Interviewer: The target is a 2Fe-2S iron-sulfur cluster binding domain-containing protein from Bacteroidota: MKSEEVVKDAVVTIIIDDDEFEYVHHDIKENIVDAAQEEDIDAPFSCMSGVCSSCRAKLLEGKVVMDQTHSLTEEEIEEGFILTCQARPAAKKIVISFDEL

The starting nanobody, numbered sequentially, is: QVQLVESGGGVVQPGRSLRLSCAASGSTFPLSHEGWYRQAPGKQRELVASINIRYGTTNYADSVKGRFTISRDNSKNTMYLQMNSLKPEDTAVYYCYAVYVDRDDDGNVEIAHYWGQGTQVTVSS

The two are predicted to dock like this:
Amino acid sequence: MKSEEVVKDAVVTIIIDDDEFEYVHHDIKENIVDAAQEEDIDAPFSCMSGVCSSCRAKLLEGKVVMDQTHSLTEEEIEEGFILTCQARPAAKKIVISFDEL
Amino acid sequence: QVQLVESGGGVVQPGRSLRLSCAASGSTFPLSHEGWYRQAPGKQRELVASINIRYGTTNYADSVKGRFTISRDNSKNTMYLQMNSLKPEDTAVYYCYAVYVDRDDDGNVEIAHYWGQGTQVTVSS
Repeated sequence: MKSEEVVKDAVVTIIIDDDEFEYVHHDIKENIVDAAQEEDIDAPFSCMSGVCSSCRAKLLEGKVVMDQTHSLTEEEIEEGFILTCQARPAAKKIVISFDEL
Repeated sequence: QVQLVESGGGVVQPGRSLRLSCAASGSTFPLSHEGWYRQAPGKQRELVASINIRYGTTNYADSVKGRFTISRDNSKNTMYLQMNSLKPEDTAVYYCYAVYVDRDDDGNVEIAHYWGQGTQVTVSS
């Protein structure tokens, strides 16, 4: 499953305040929020343990894998919400939005 | 890999009805959530209706409440949108979407989001 779960060099689009930002996610060990910040994308402060919801976003395209989901309810997960501080790309193209609910 | 195929779009006069279908195929994971978005020219894509597959709970945009009904046939892996009393402002490309969630024994969560290619609905005199 590891070759299908985490994908090297995914193209990630992040929607913040109706603006779109795109970067290439090179490091498979890095979460989305930290990788975006390294590309000077102004993403929310990362919560390293997943116990806060400041990195919460909605997955609109693609696939991710998360290690911790403690601050999301089951209903939120089923609807497609993710914790970007715990998430790593698992598809070639990813779209996420911080503007949803 | 999942494929979503919409059907049932077309051109109709105001006040008429259409029924959209969204069939899912190629799935290796159970769907957790499905729905419809629509996008009119020059506008942002907006949620129209959604259904949680496990609980059967539905949600509708205010602009379509009372006129549109979402439903699902789990045996056919197909979702429907019944659109009654259509208005010119309902003119848009309608996209179905689906969310899959997979959990492993180690507590890792995999989430995927898929879109259909869209079907045109045009309501005009």

Designer: Every structure and binding outcome here is computed, not measured.

Interviewer: Would I regret ordering the binder with I to R at position 111 and A to S at position 112?

Designer: Probably; predicted binding gets far worse. In the parent, I111 rests against target L59, M66 and I77, and A112 against target K63. The variant cannot be placed reliably. A charge likely suits that hydrophobic patch poorly, though neither edit is isolated.

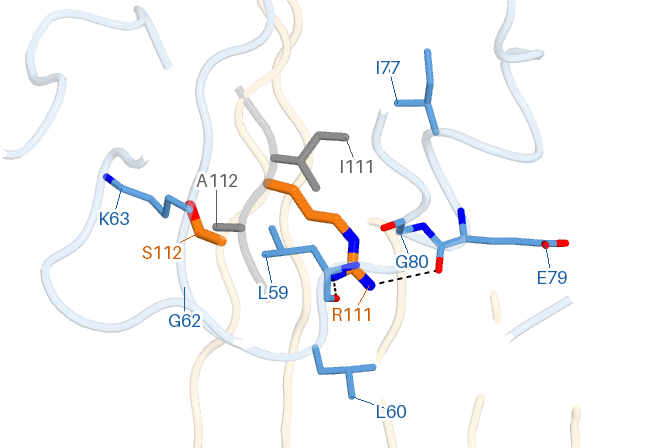
I to R at position 111 and A to S at position 112 near target L59, K63 and I77, with old side chains gray, new ones orange and target residues blue. Here and below, any dashes link polar atoms that lie close in one sampled model; only those that persist from model to model count as bonds in the text.

Interviewer: Is weaker binding predicted with V to R at position 99 and G to R at position 107?

Designer: Yes, far weaker binding is predicted. R99 keeps valine's contact with target E79 and hydrogen-bonds to the E78 backbone, while position 107 still only grazes the target. But binder H113 loses contacts with target L59 and E61, suggesting that added bulk shifts the loop.

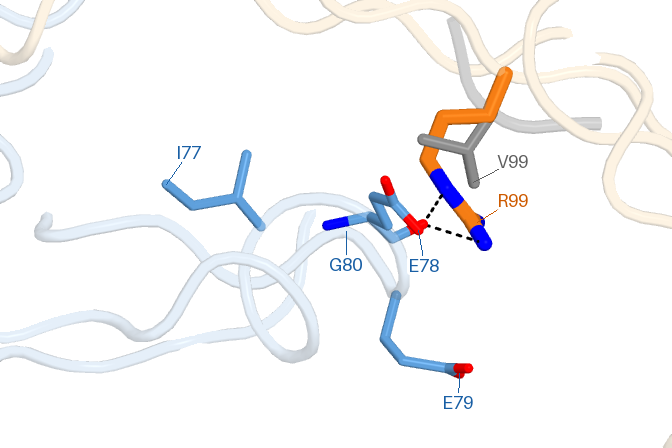
V to R at position 99, beside target E78 and E79.

Interviewer: Judge V to L at position 109 with I to V at position 111. Does predicted binding drop?

Designer: Yes, predicted binding drops. Both positions keep their backbone hydrogen bonds and find new neighbors, but neither packs against target M66 any longer. Shape seems to matter as well as hydrophobicity.

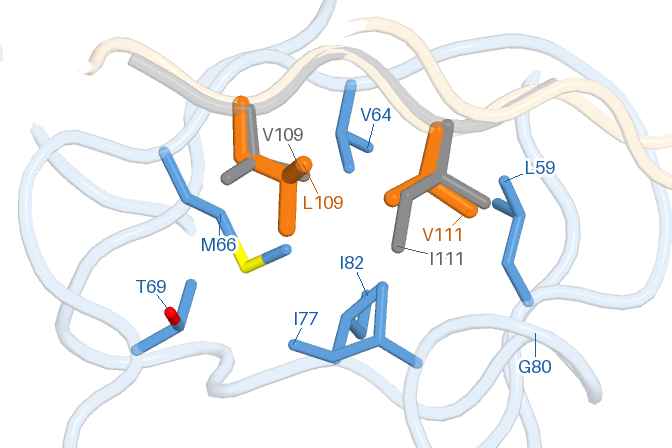
V to L at position 109 and I to V at position 111, among target L59, M66 and I77.

Interviewer: Assume R to Q at position 54 and E to D at position 110. Is binding predicted to fall?

Designer: Yes, steeply, with no dependable placement. The parent's R54 and E110 form salt bridges with target E78 and K63, respectively. Glutamine lacks the charge, and aspartate may lack the reach.

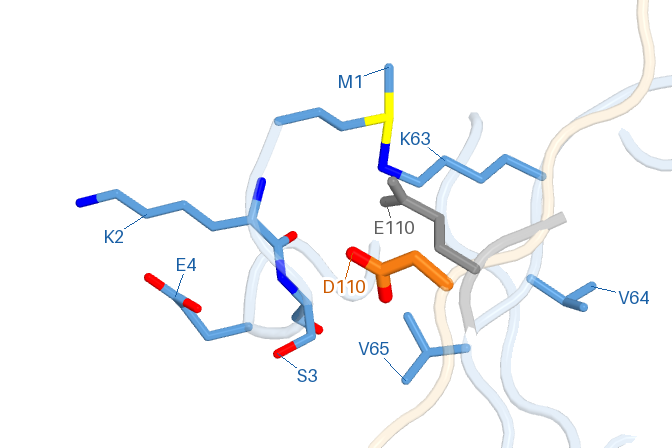
E to D at position 110, near target K63 and V65.

Interviewer: Is E to D at position 110 with I to F at position 111 expected to improve or spoil binding?

Designer: It is predicted to spoil it badly, and the new contacts are uncertain. Aspartate may weaken the bridge to target K63, while a rigid ring may crowd isoleucine's place against target L59, M66 and I77.

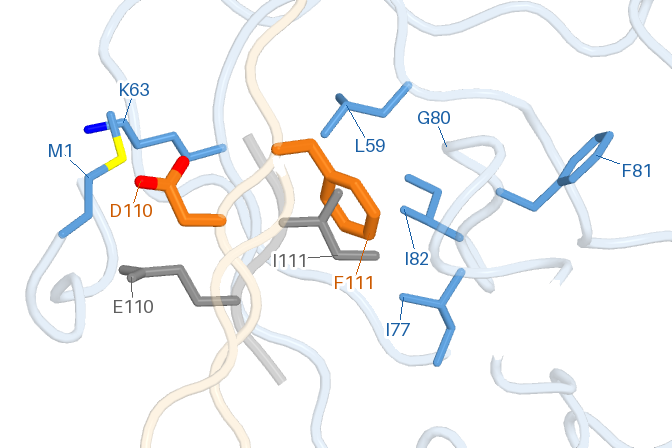
E to D at position 110 and I to F at position 111, near target L59, K63 and I77.

Interviewer: Would I regret N to D at position 108 with V to H at position 109?

Designer: Probably; predicted binding is far worse, and no convincing complex emerges. N108 only brushes the target, whereas V109 lies against target M66 and T69. A polar ring may fit poorly there, but the added charge could also contribute.

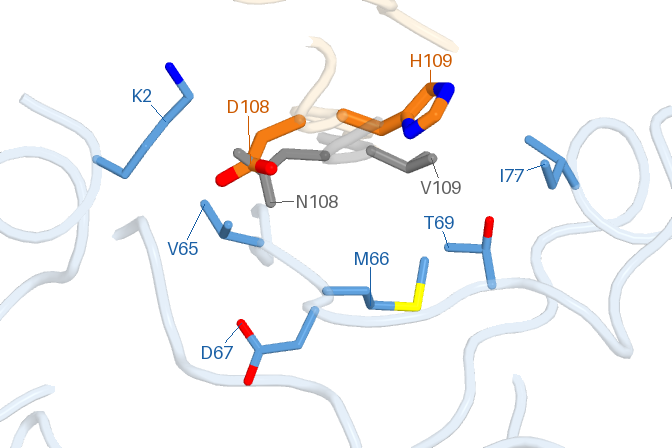
N to D at position 108 and V to H at position 109, near target M66, D67 and T69.

Interviewer: Is weaker binding predicted from V to E at position 101 and Y to D at position 114?

Designer: Yes, much weaker binding is predicted. V101 touches target I77, and Y114 skims target K63. The variant has no reliable pose; plausibly, the target's acidic helix around I77 repels the added negative charge.

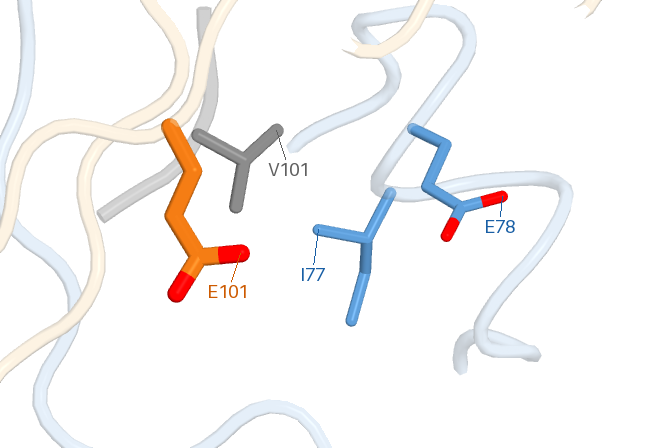
V to E at position 101, overlaid on the parent's pose beside target I77 and E78.

Interviewer: Judge N to F at position 52. Does modelled binding drop?

Designer: No, predicted binding climbs, and this becomes the parent. This CDR2 position trades a hydrogen bond to target E78 for packing against E78 and E79. Glutamates have nonpolar stems, which the ring probably covers.

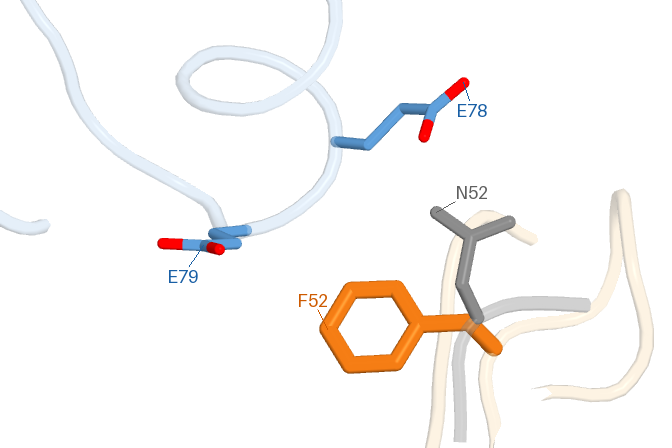
N to F at position 52, beside target E78 and E79.

Interviewer: Suppose we introduce V to I at position 99 and E to L at position 110. Is binding predicted to fall?

Designer: No, it is predicted to rise, and both edits carry forward. I99 settles against target G80, which valine hardly reaches. Position 110 exchanges target V65 for K2, E5 and K63, and binder D102 and D104 gain contacts with target K2. Removing a negative charge near target E5 may help, though the edits' contributions cannot be separated.

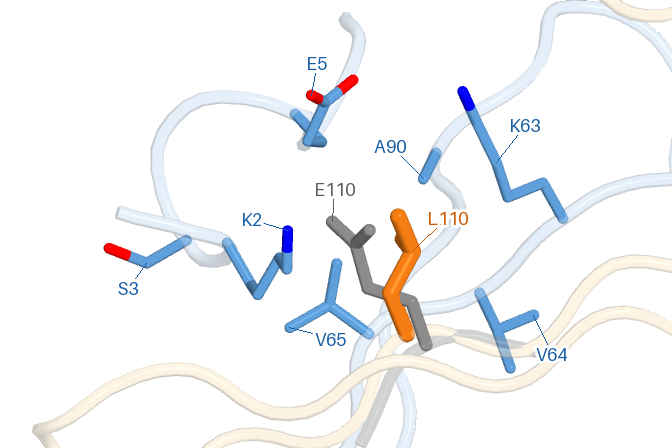
E to L at position 110, among target K2, E5 and K63.

Interviewer: Does R to K at position 54 with N to Y at position 108 help or harm modelled binding?

Designer: It harms predicted binding. Y108 reaches beyond target K2 to S3, V65 and D67, but K54 loses arginine's packing and salt bridge with target E78. Positive charge alone may be insufficient there.

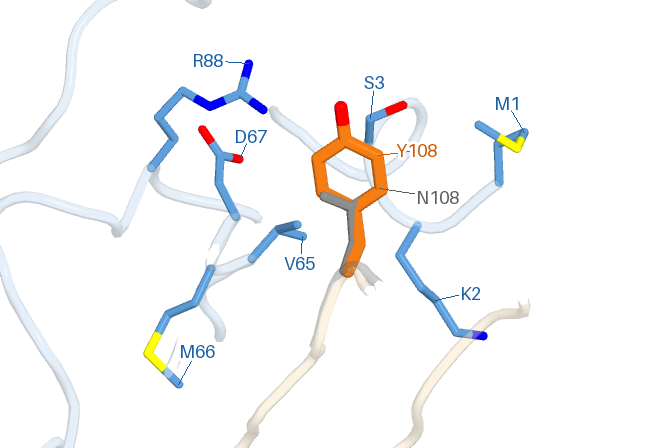
N to Y at position 108, near target K2, S3, V65 and D67.

Interviewer: Is V to P at position 101 an order I'd regret?

Designer: Probably; modelled binding gets far worse. Its contact moves from target I77 to E78, and binder D102 and D104 lose a salt bridge and a hydrogen bond to target K2. Proline's constrained backbone may reshape CDR3.

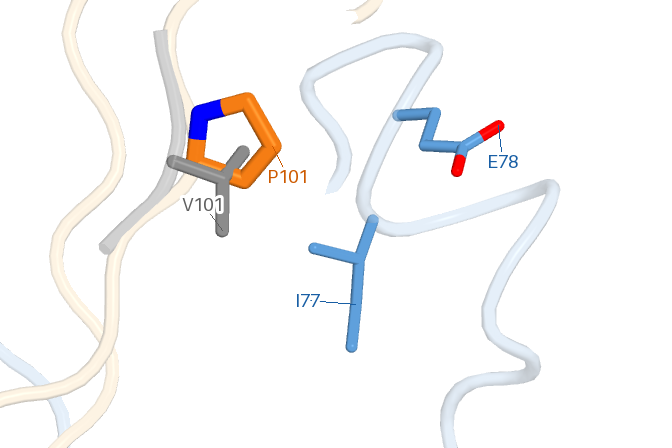
V to P at position 101, beside target I77 and E78.

Interviewer: Is the design with R to Y at position 54 and I to L at position 111 expected to bind less well than the parent?

Designer: Yes, weaker binding is predicted. L111 retains target L59, G80 and I82 and adds I77, but Y54 makes no lasting contact. Losing the bridge to target E78 is again a plausible cause, as is binder V109 slipping off target M66.

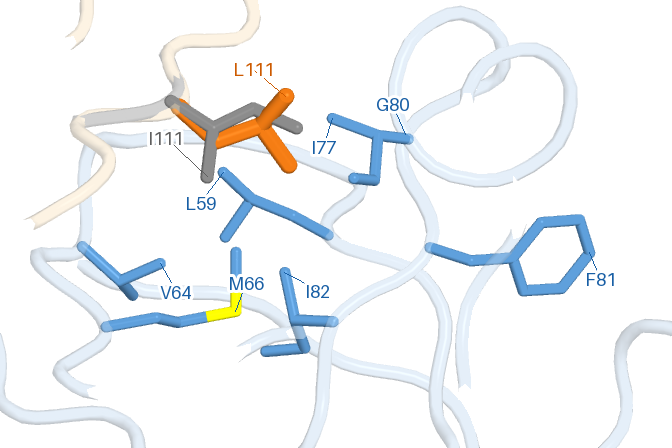
I to L at position 111, among target L59, I77, G80 and I82.

Interviewer: Judge N to F at position 108. Does computed binding drop?

Designer: No, predicted binding holds about steady, so the parent stays. The ring keeps target K2 and adds V65 and D67 without evident benefit. That tolerance hints that lysine at binder position 54 is the liability in the earlier design with Y108.

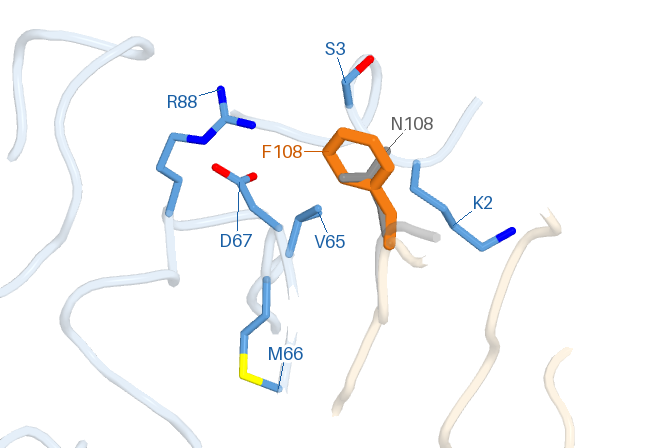
N to F at position 108, near target K2, V65 and D67.

Interviewer: Assume S to T at position 32. Is binding predicted to fall?

Designer: No, it is predicted to stay roughly level, and the parent is kept. Threonine hydrogen-bonds to the backbone of target E78, which serine only grazes in the parent. Binder H33 loses its own bond to that backbone, so the changes may cancel.

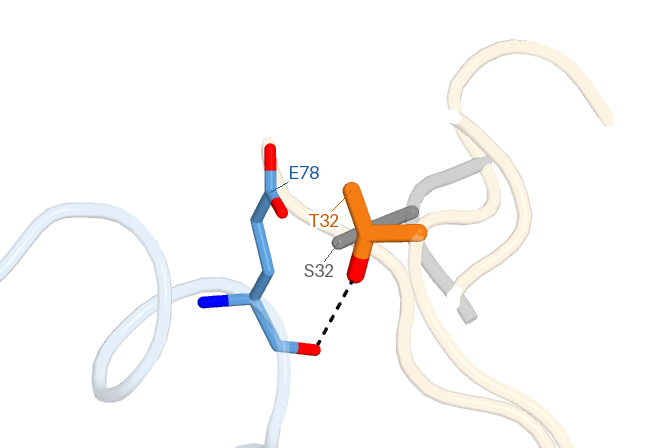
S to T at position 32, beside target E78.

Interviewer: Are F to Y at position 29 and F to W at position 52 expected to improve or spoil binding?

Designer: They improve predicted binding, giving a new parent. F29 has no stable contact, whereas Y29, with its hydroxyl, hydrogen-bonds to target E5 and K63. W52 lies against target E75 and E79 and hydrogen-bonds to E78, where phenylalanine only packs. Both rings add a hydrogen-bond donor, and either or both could explain the gain.

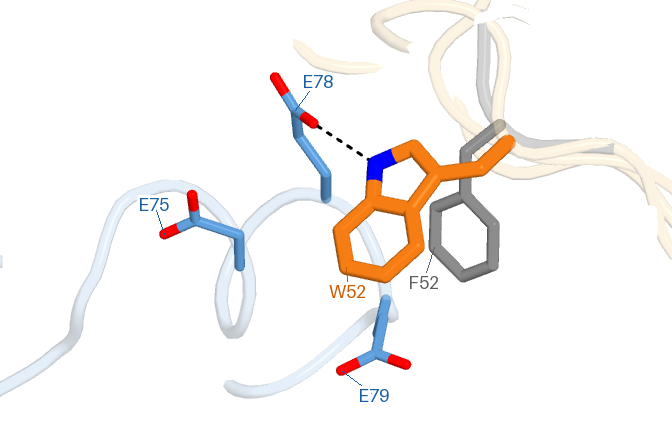
F to W at position 52, beside target E75, E78 and E79.

Interviewer: Would I regret T to I at position 28 with H to N at position 113?

Designer: Probably; predicted binding gets worse. Position 28 makes no consistent contact either way. N113 keeps hydrogen bonds to the target backbone but loses histidine's packing against target E61, which may account for the decline.

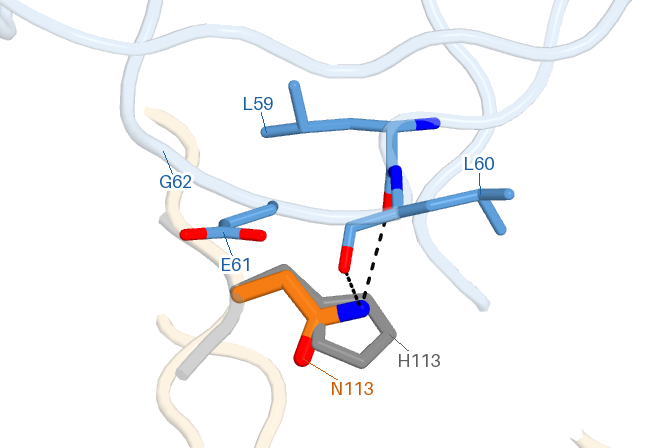
H to N at position 113, near target L59, L60, E61 and G62.

Interviewer: Which design comes out best?

Designer: The one combining Y29, W52, I99 and L110. It is predicted to bind far better than the start, with a confidently modelled interface: QVQLVESGGGVVQPGRSLRLSCAASGSTYPLSHEGWYRQAPGKQRELVASIWIRYGTTNYADSVKGRFTISRDNSKNTMYLQMNSLKPEDTAVYYCYAIYVDRDDDGNVLIAHYWGQGTQVTVSS

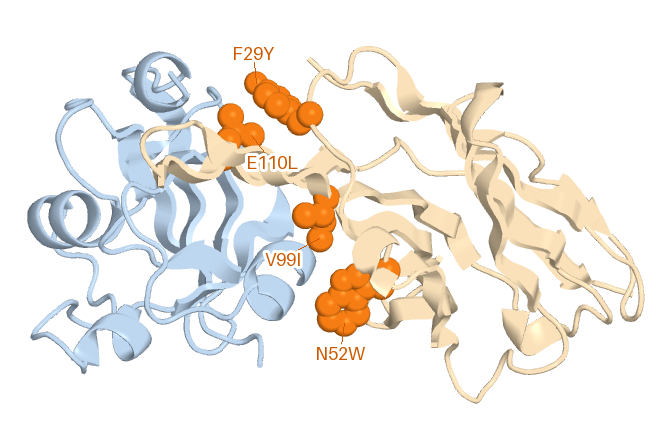
The whole final complex, with the target pale blue, the binder pale orange and side chains that differ from the start as orange spheres.

Interviewer: What does this target want from a binder?

Designer: The predictions favor a CDR3 whose V109, I111 and H113 pair backbone to backbone with target M66, V64 and G62. They favor closely fitting aliphatic side chains at binder positions 99, 101, 109, 110 and 111, with histidine at 113 and aspartates at 102 and 104 meeting target K2.

Along the target's acidic helix, they favor an aromatic at binder position 52 and arginine at 54, while tyrosine at 29 reaches target E5 and K63 elsewhere. Extra contacts at binder positions 32 and 108 bring no clear gain.

They disfavor proline at 101, new charges at the hydrophobic positions, and replacing R54 or I111, although all but the proline lesson rest on paired edits.